# A helical minibinder against a Chloroflexota polyketide cyclase

The surface covered by the binder lies on a polyketide cyclase from Chloroflexota and joins a largely nonpolar helical stretch to a neighbouring loop. An 80-residue minibinder lays two helices across it. All structures and changes in binding described here are computational predictions, unconfirmed by experiment.

Target sequence: MADYQFVTIWRVEAAIEDVWDAIYDSLKWPQWWQSVAKVTEIEAGDENGLGSVRRYEWTTRLPYTLAFDMRVTRIERPNILEGEAFGELTGTGLWEFTADDGHTMVKYTWRVRTTKTWMNILAPIARPVFAWNHNAVMQDGAVGLAKILDADVEVIEA

Starting binder: SEELKELIKEMAVKHKRFSSLMEQLEELEKNGVESEEDKERYEALLEKMEALKKKMNVLAKKLAKAEEEDEEEEEEEENQ

Predicted structure:
Amino acid sequence: MADYQFVTIWRVEAAIEDVWDAIYDSLKWPQWWQSVAKVTEIEAGDENGLGSVRRYEWTTRLPYTLAFDMRVTRIERPNILEGEAFGELTGTGLWEFTADDGHTMVKYTWRVRTTKTWMNILAPIARPVFAWNHNAVMQDGAVGLAKILDADVEVIEA
Amino acid sequence: SEELKELIKEMAVKHKRFSSLMEQLEELEKNGVESEEDKERYEALLEKMEALKKKMNVLAKKLAKAEEEDEEEEEEEENQ
Repeated sequence: MADYQFVTIWRVEAAIEDVWDAIYDSLKWPQWWQSVAKVTEIEAGDENGLGSVRRYEWTTRLPYTLAFDMRVTRIERPNILEGEAFGELTGTGLWEFTADDGHTMVKYTWRVRTTKTWMNILAPIARPVFAWNHNAVMQDGAVGLAKILDADVEVIEA
Repeated sequence: SEELKELIKEMAVKHKRFSSLMEQLEELEKNGVESEEDKERYEALLEKMEALKKKMNVLAKKLAKAEEEDEEEEEEEENQ
């Protein structure tokens, strides 16, 4: 099985509640996150959004499309947002937010594996391309977030 | 299957070529794209990568179909 783990840290010069609200409201991501083409709600969750399922369509640098959905599995505003990926990717995405004296530190951990056999066989060759793509997506997110919050955003780890 | 194996080899070749183009693109982005010659090189790389991406998308669909057909054949053999 080909496993991928990517950790990205953003340092955002904005209040934690504003940062949380921007990330949490993923239906609006296409308005500010360049690499996000479309977000569709497939299944509504409870009144707080727990258990909701959303389909993400990305305009990525990958040479082929991977279809997957995300189910929200954990919400602890304003600090934790976690989801499970399923479809052609399976795994977890974990957002962690910490307030730090006028800044918000955002850590995103993307831990997934591909489910197609041919992708698993090709993983050693494909891994640099997947890493490049993920870093580009997260850089686009930082740029977009900076614009909508009118705040500086620094990508610390790629 | 032999079809699946050949398609995987073809995709491996295309993936290696894509990675080479990716590295060239990253090198240009690091140095800045300022001269008219650099802009032409950058656009040429993007064009090559887009063309390769289209070919790889077609191949990915063939791979998905071939993998599905192999699964069906294995099920039939086990049931006999």

The target's helical stretch runs from Thr117 to Trp132, with Lys116 just before it, and the loop spans Thr60 to Thr65. Binder helix 1 follows the helical stretch, while helix 2 crosses the loop and reaches the target's Trp118. Each candidate is made from, and compared with, the best design so far. Substitutions always refer to the binder.

## Helix 2 and the aromatic contacts

The N57Y/E67H variant is predicted to bind the target far worse than the starting design. Originally, binder Asn57 rests against the target's Tyr64, and binder Glu67 hydrogen-bonds to the target's Thr117 and the backbone of Thr117 and Trp118. A carboxylate suits the exposed backbone amides at the start of a helix, and histidine may be a poor replacement. The variant cannot be placed reliably, however, so its contacts are unknown.

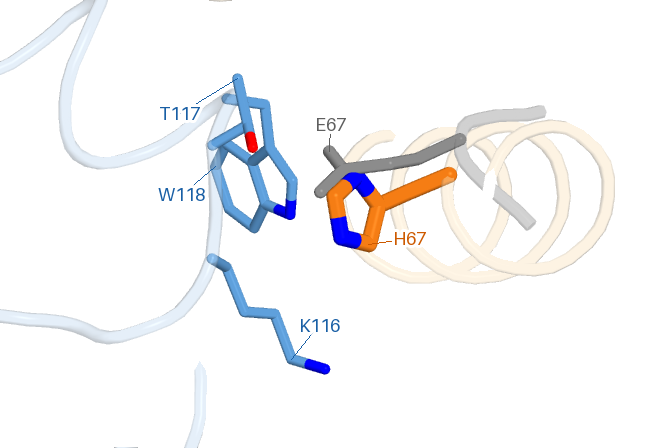
E67H near the target's Lys116, Thr117 and Trp118, with the old side chain gray, the new one orange and target residues blue. Throughout, dashed lines are the polar contacts of just the one model drawn; the text counts only contacts that most of the models share.

The L63A/A64Q change is predicted to hurt binding. Binder Ala63 still meets the target's Trp118, while Gln64, replacing an alanine that only grazed that ring, hydrogen-bonds to it and contacts the target's Lys116. The added bond may not repay the loss of leucine's nonpolar surface.

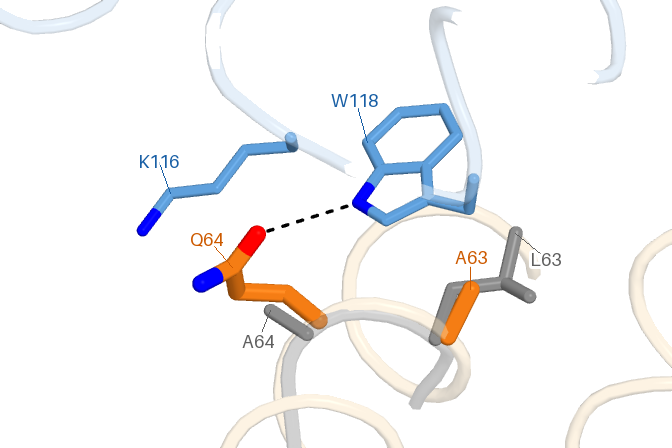
L63A and A64Q beside the target's Lys116 and Trp118.

In the modelling, F18L/L63F seems to hurt binding severely. Binder Phe18 bridged the target's Pro63, Val129 and Trp132, and binder Leu63 lay against Trp118. Shrinking one and enlarging the other could disturb both patches, but no dependable arrangement emerges to show this.

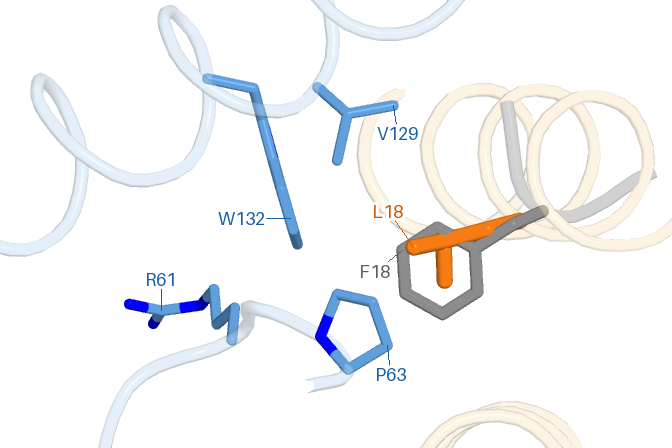
F18L among the target's Arg61, Pro63, Val129 and Trp132.

## Helix 1 along the nonpolar stretch

The A12I/M22W variant is expected to bind worse. Binder Ala12 sat at the edge of the target's Leu122 and Ile125, and binder Met22 fitted against Pro128, Val129 and Trp132. The larger side chains may crowd the surface, although the placement is again too uncertain to tell. The starting design stands.

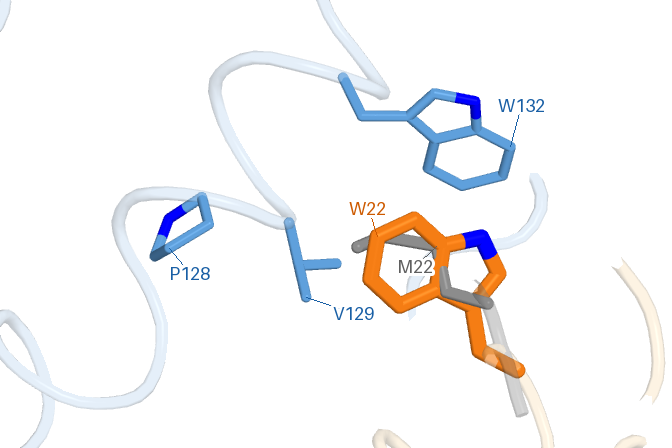
M22W by the target's Pro128, Val129 and Trp132.

The H15L/E78A change is predicted to help binding, and both substitutions are carried forward. Binder Leu15 keeps histidine's contacts with the target's Ile125 and Ala126 but gives up Val129 and the hydrogen bond to Tyr64, which binder Met11 also leaves. Position 78 has no lasting target contact either way. Lost contacts do not explain a gain, but leucine may be easier than a polar imidazole to bury here.

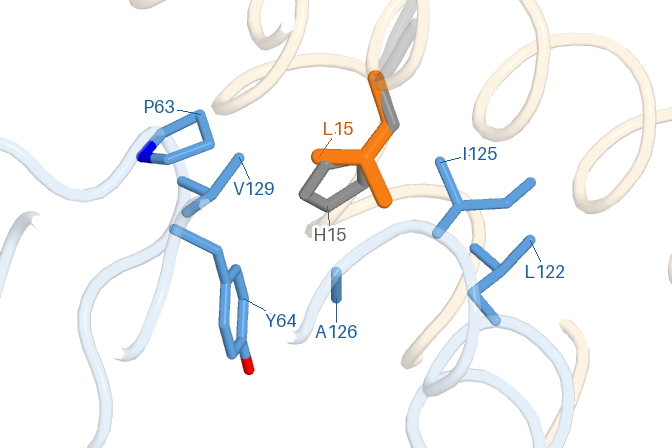
H15L amid the target's Tyr64, Ile125, Ala126 and Val129.

By computation, S19V/E26V seems to help binding, and this becomes the best design so far. Binder Ser19 brushed the target's Val129, whereas valine also skims Ile125 and Pro128. Val26 touches the target's Trp132 more lightly than glutamate did, and binder Leu25 now settles against the ring. The gain may come from surrounding these nonpolar residues with less polar partners.

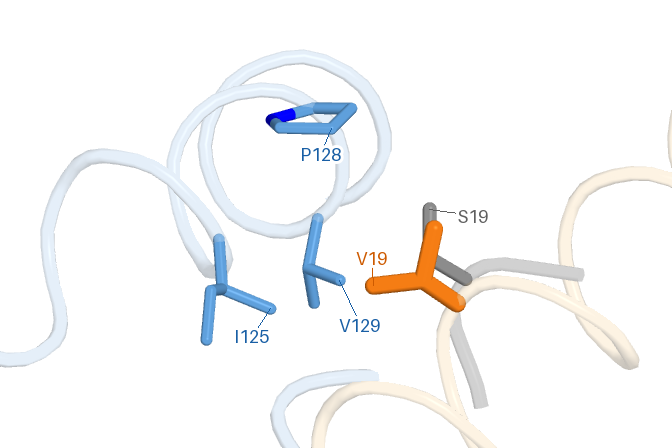
S19V facing the target's Ile125, Pro128 and Val129.

## The target's loop and the flanking tryptophans

The V19A/K53R variant is predicted to bind about the same and is not retained. Binder Ala19 keeps only a light touch on the target's Val129, and binder Leu25 leaves Trp132. Binder Arg53 preserves lysine's contact with the target's Pro63 but trades a hydrogen bond to the Thr60 backbone for contact with Leu62. Either both positions are tolerant or the effects cancel.

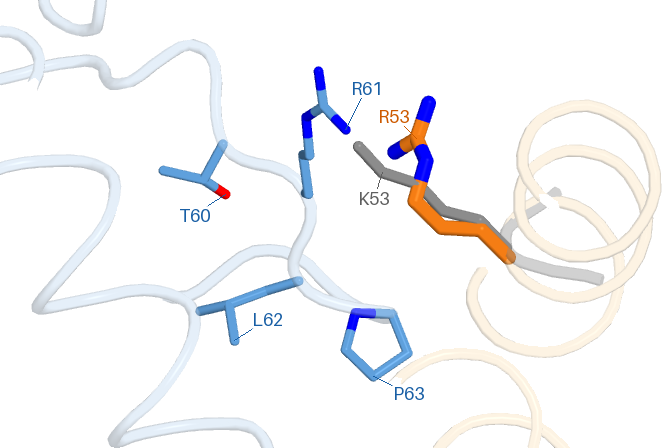
K53R along the target's Thr60, Arg61, Leu62 and Pro63.

The L63F/E67D change is expected to hurt binding. Binder Phe63 lies against the target's Trp118, as leucine did. Asp67 loses glutamate's hydrogen bonds to the target's Thr117 and Trp118, merely grazing Lys116 and Trp118. The charge is unchanged, which suggests that the shorter side chain cannot reach the backbone.

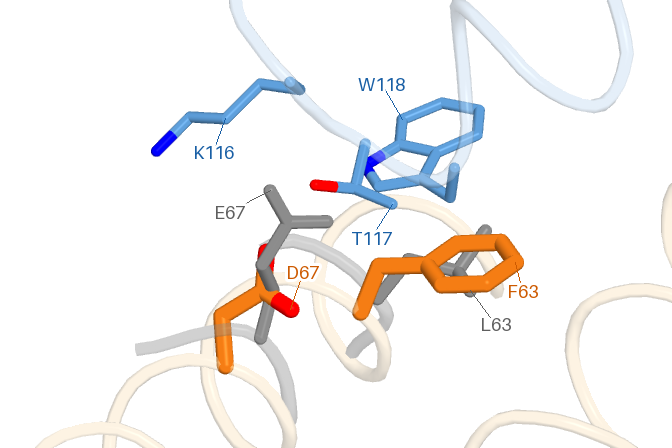
L63F and E67D near the target's Lys116, Thr117 and Trp118.

As modelled, F18L/K53L seems to hurt binding greatly. Binder Leu18 holds the target's Val129 but loses Pro63 and Trp132, and binder Leu53 exchanges Pro63 and the Thr60 hydrogen bond for Leu62. Binder Met56 also leaves Pro63. New contacts, including a salt bridge from binder Glu29 to the target's Arg61, apparently cannot compensate for the altered grip on the loop.

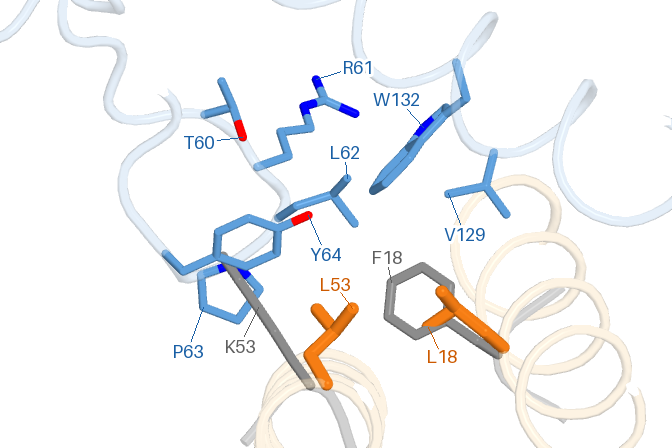
F18L and K53L with the target's Thr60, Leu62, Pro63, Val129 and Trp132.

The F18L/L25I variant is predicted to bind worse. This time binder Leu18 keeps the target's Pro63 and Val129, but it again misses Trp132, which binder Ile25 only brushes where leucine made firm contact. Poorer coverage of that tryptophan is a plausible cause.

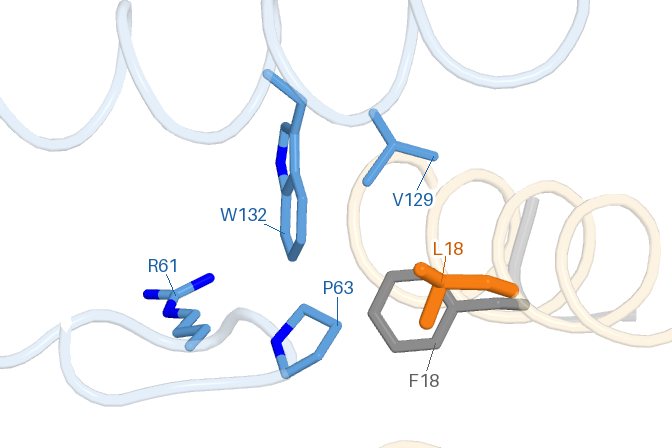
F18L beside the target's Pro63, Val129 and Trp132.

The F18Y/A64N change is predicted to help binding, and both substitutions join the best design so far. Binder Tyr18 keeps the target's Pro63 and Val129 and, although it loses Trp132, gains a hydrogen bond to the Arg61 backbone. Binder Asn64 turns alanine's glancing contact into a hydrogen bond with the target's Trp118. Binder Leu15 also reaches the target's Pro63, and binder Glu68 forms a salt bridge with Lys116. Either substitution could contribute, since each adds a polar bond beside existing nonpolar contacts.

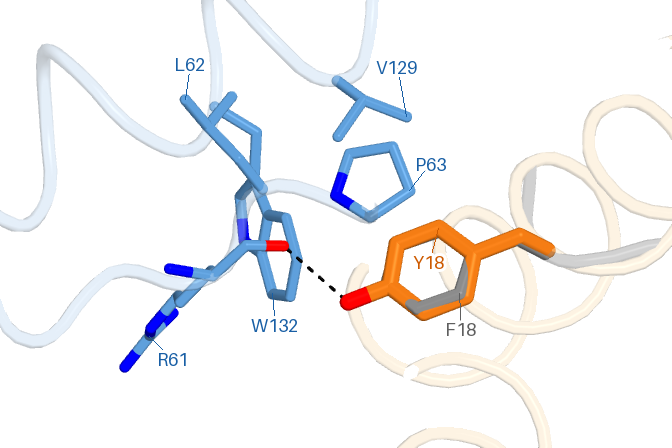
F18Y among the target's Arg61, Pro63, Val129 and Trp132.

## The margins and centre of the interface

On the computed evidence, M22V/L25A seems to hurt binding. Binder Val22 retains the target's Val129 and Trp132 but falls short of Pro128, and binder Ala25 scarcely reaches the Trp132 ring that leucine covered. Helix 2 also loses contacts with the target's Tyr64 and Lys116. The smaller side chains probably leave this end underfilled.

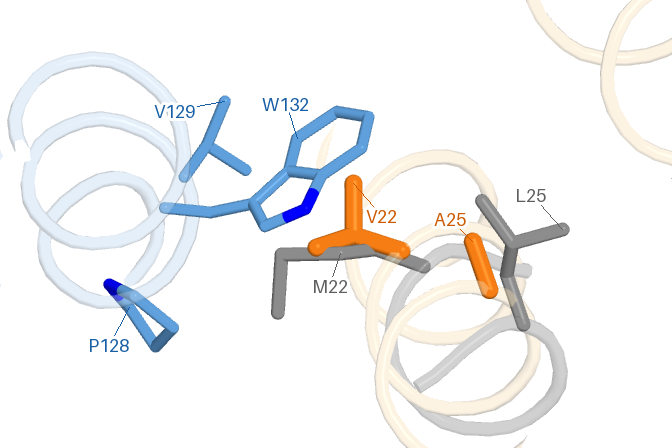
M22V and L25A against the target's Pro128, Val129 and Trp132.

The V19T/E67Y variant is expected to bind worse. Binder Thr19 meets the target's Pro128 and Val129 more closely than valine did. Tyr67 rests on the target's Thr117 but makes none of glutamate's hydrogen bonds, and the Glu68 salt bridge disappears. As with aspartate, the missing hydrogen bonds are the likelier cause.

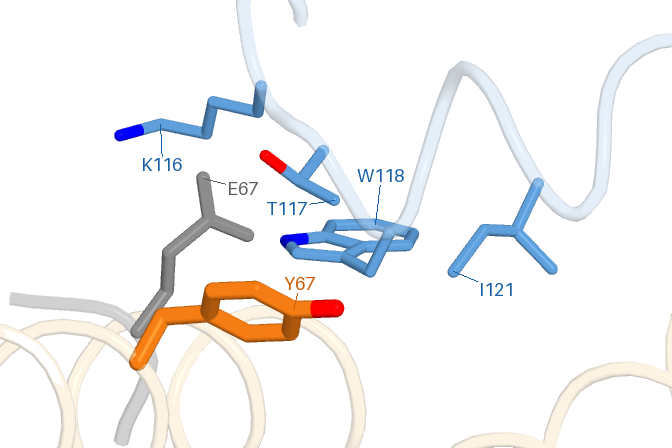
E67Y near the target's Lys116, Thr117, Trp118 and Ile121.

The N57D/E68H change is predicted to be neutral for binding and is not kept. Binder Asn57, which by now hydrogen-bonds to the target's Thr65 backbone, gives way to an aspartate that only skims the loop. His68 loses the salt bridge to the target's Lys116. Both interactions may be worth little, perhaps because water competes for them.

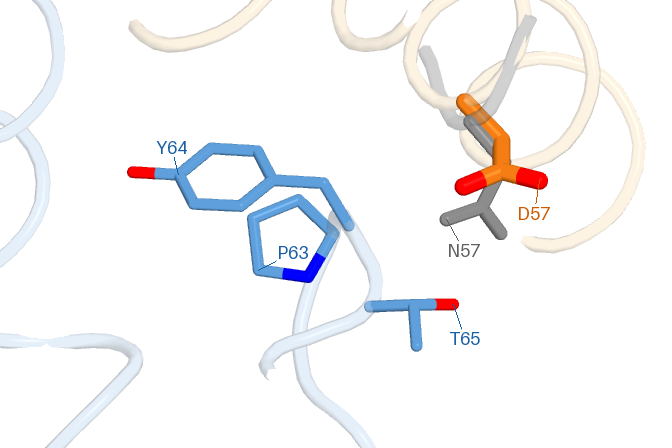
N57D beside the target's Pro63, Tyr64 and Thr65.

In the calculations, Y18L/E67Y seems to hurt binding severely. Binder Leu18 keeps the target's Pro63 and Val129 but cannot hydrogen-bond to Arg61. Tyr67 touches the target's Thr117 and Trp118 without glutamate's bonds, and binder Met11, Leu15 and Asn57 all lose contacts with the loop. Removing polar anchors at two separate sites may loosen the whole interface.

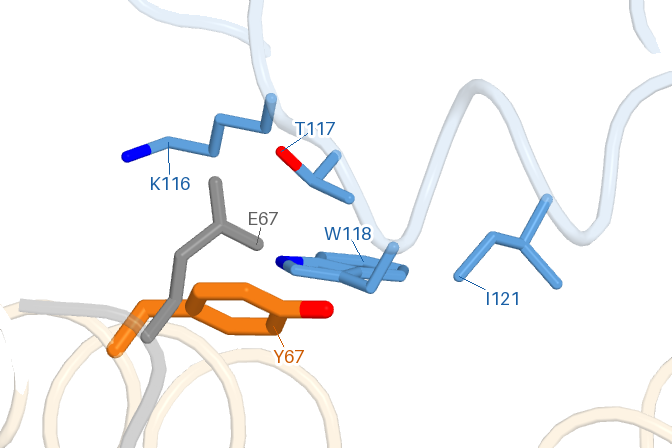
E67Y with the target's Lys116, Thr117 and Trp118.

The L15V/E68Q variant is predicted to bind about the same and is set aside. Binder Val15 holds the target's Ile125 and Ala126 but loses Pro63, while binder Val19 moves closer to Pro128 and Val129. Gln68 gives up the salt bridge to the target's Lys116, again suggesting that this pairing is dispensable.

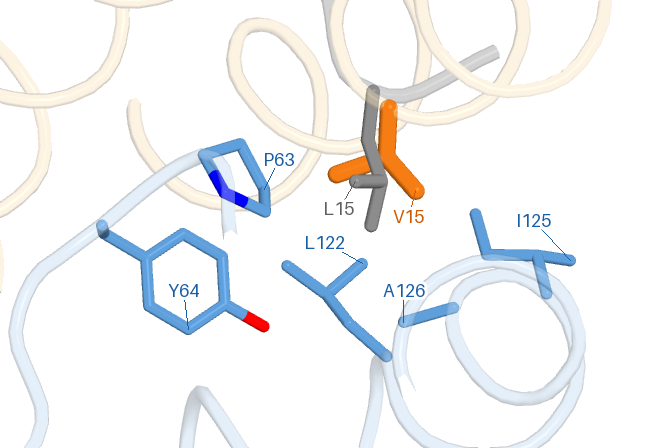
L15V near the target's Pro63, Ile125 and Ala126.

The I8M/L15F change is predicted to hurt binding. Binder Met8 keeps the target's Trp118 and Ile121 but loses isoleucine's contact with Leu122. Binder Phe15 adds the target's Tyr64 to leucine's contacts, while binder Met11 loses it. The ring may displace its neighbour, or methionine may fit less well, and this candidate cannot separate the two.

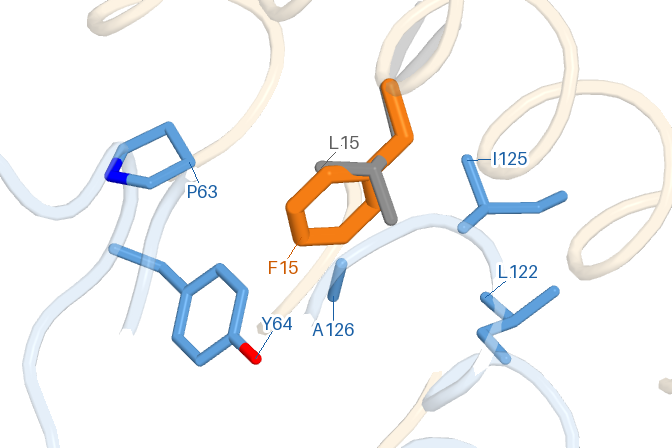
L15F among the target's Pro63, Tyr64, Ile125 and Ala126.

## The assembled interface

The best design overall carries H15L/F18Y/S19V/E26V/A64N/E78A. It is predicted to bind far better than the starting design, and its interface is modelled with confidence.

Final binder: SEELKELIKEMAVKLKRYVSLMEQLVELEKNGVESEEDKERYEALLEKMEALKKKMNVLAKKLNKAEEEDEEEEEEEANQ

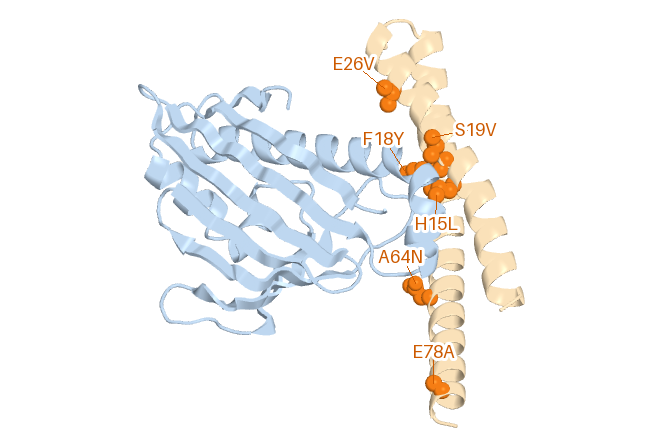
The final complex, with the target pale blue, the binder pale orange and side chains that differ from the start as orange spheres.

Because substitutions came in pairs, preferences at single positions remain inferences. The predictions favor nonpolar cover along the target's helical stretch: binder Ile8, Met11 and Leu63 around Trp118 and Leu122, a leucine or valine at 15 against Ile125 and Ala126, and Met22 and Leu25 at Trp132. At binder position 18 they favor an aromatic ring against the target's Pro63 and Val129, preferably tyrosine, which also reaches the Arg61 backbone. At 67 they favor glutamate, long enough to hydrogen-bond to the backbone of the target's Thr117 and Trp118, with Asn64 bonding to Trp118 nearby.

Binder positions 19, 57 and 68 appear more forgiving, and 53 accepts lysine or arginine. The predictions argue against leucine at 18, any of the tested replacements for Glu67 or Leu63, smaller side chains at 22 and 25, and added bulk at 12 and 22.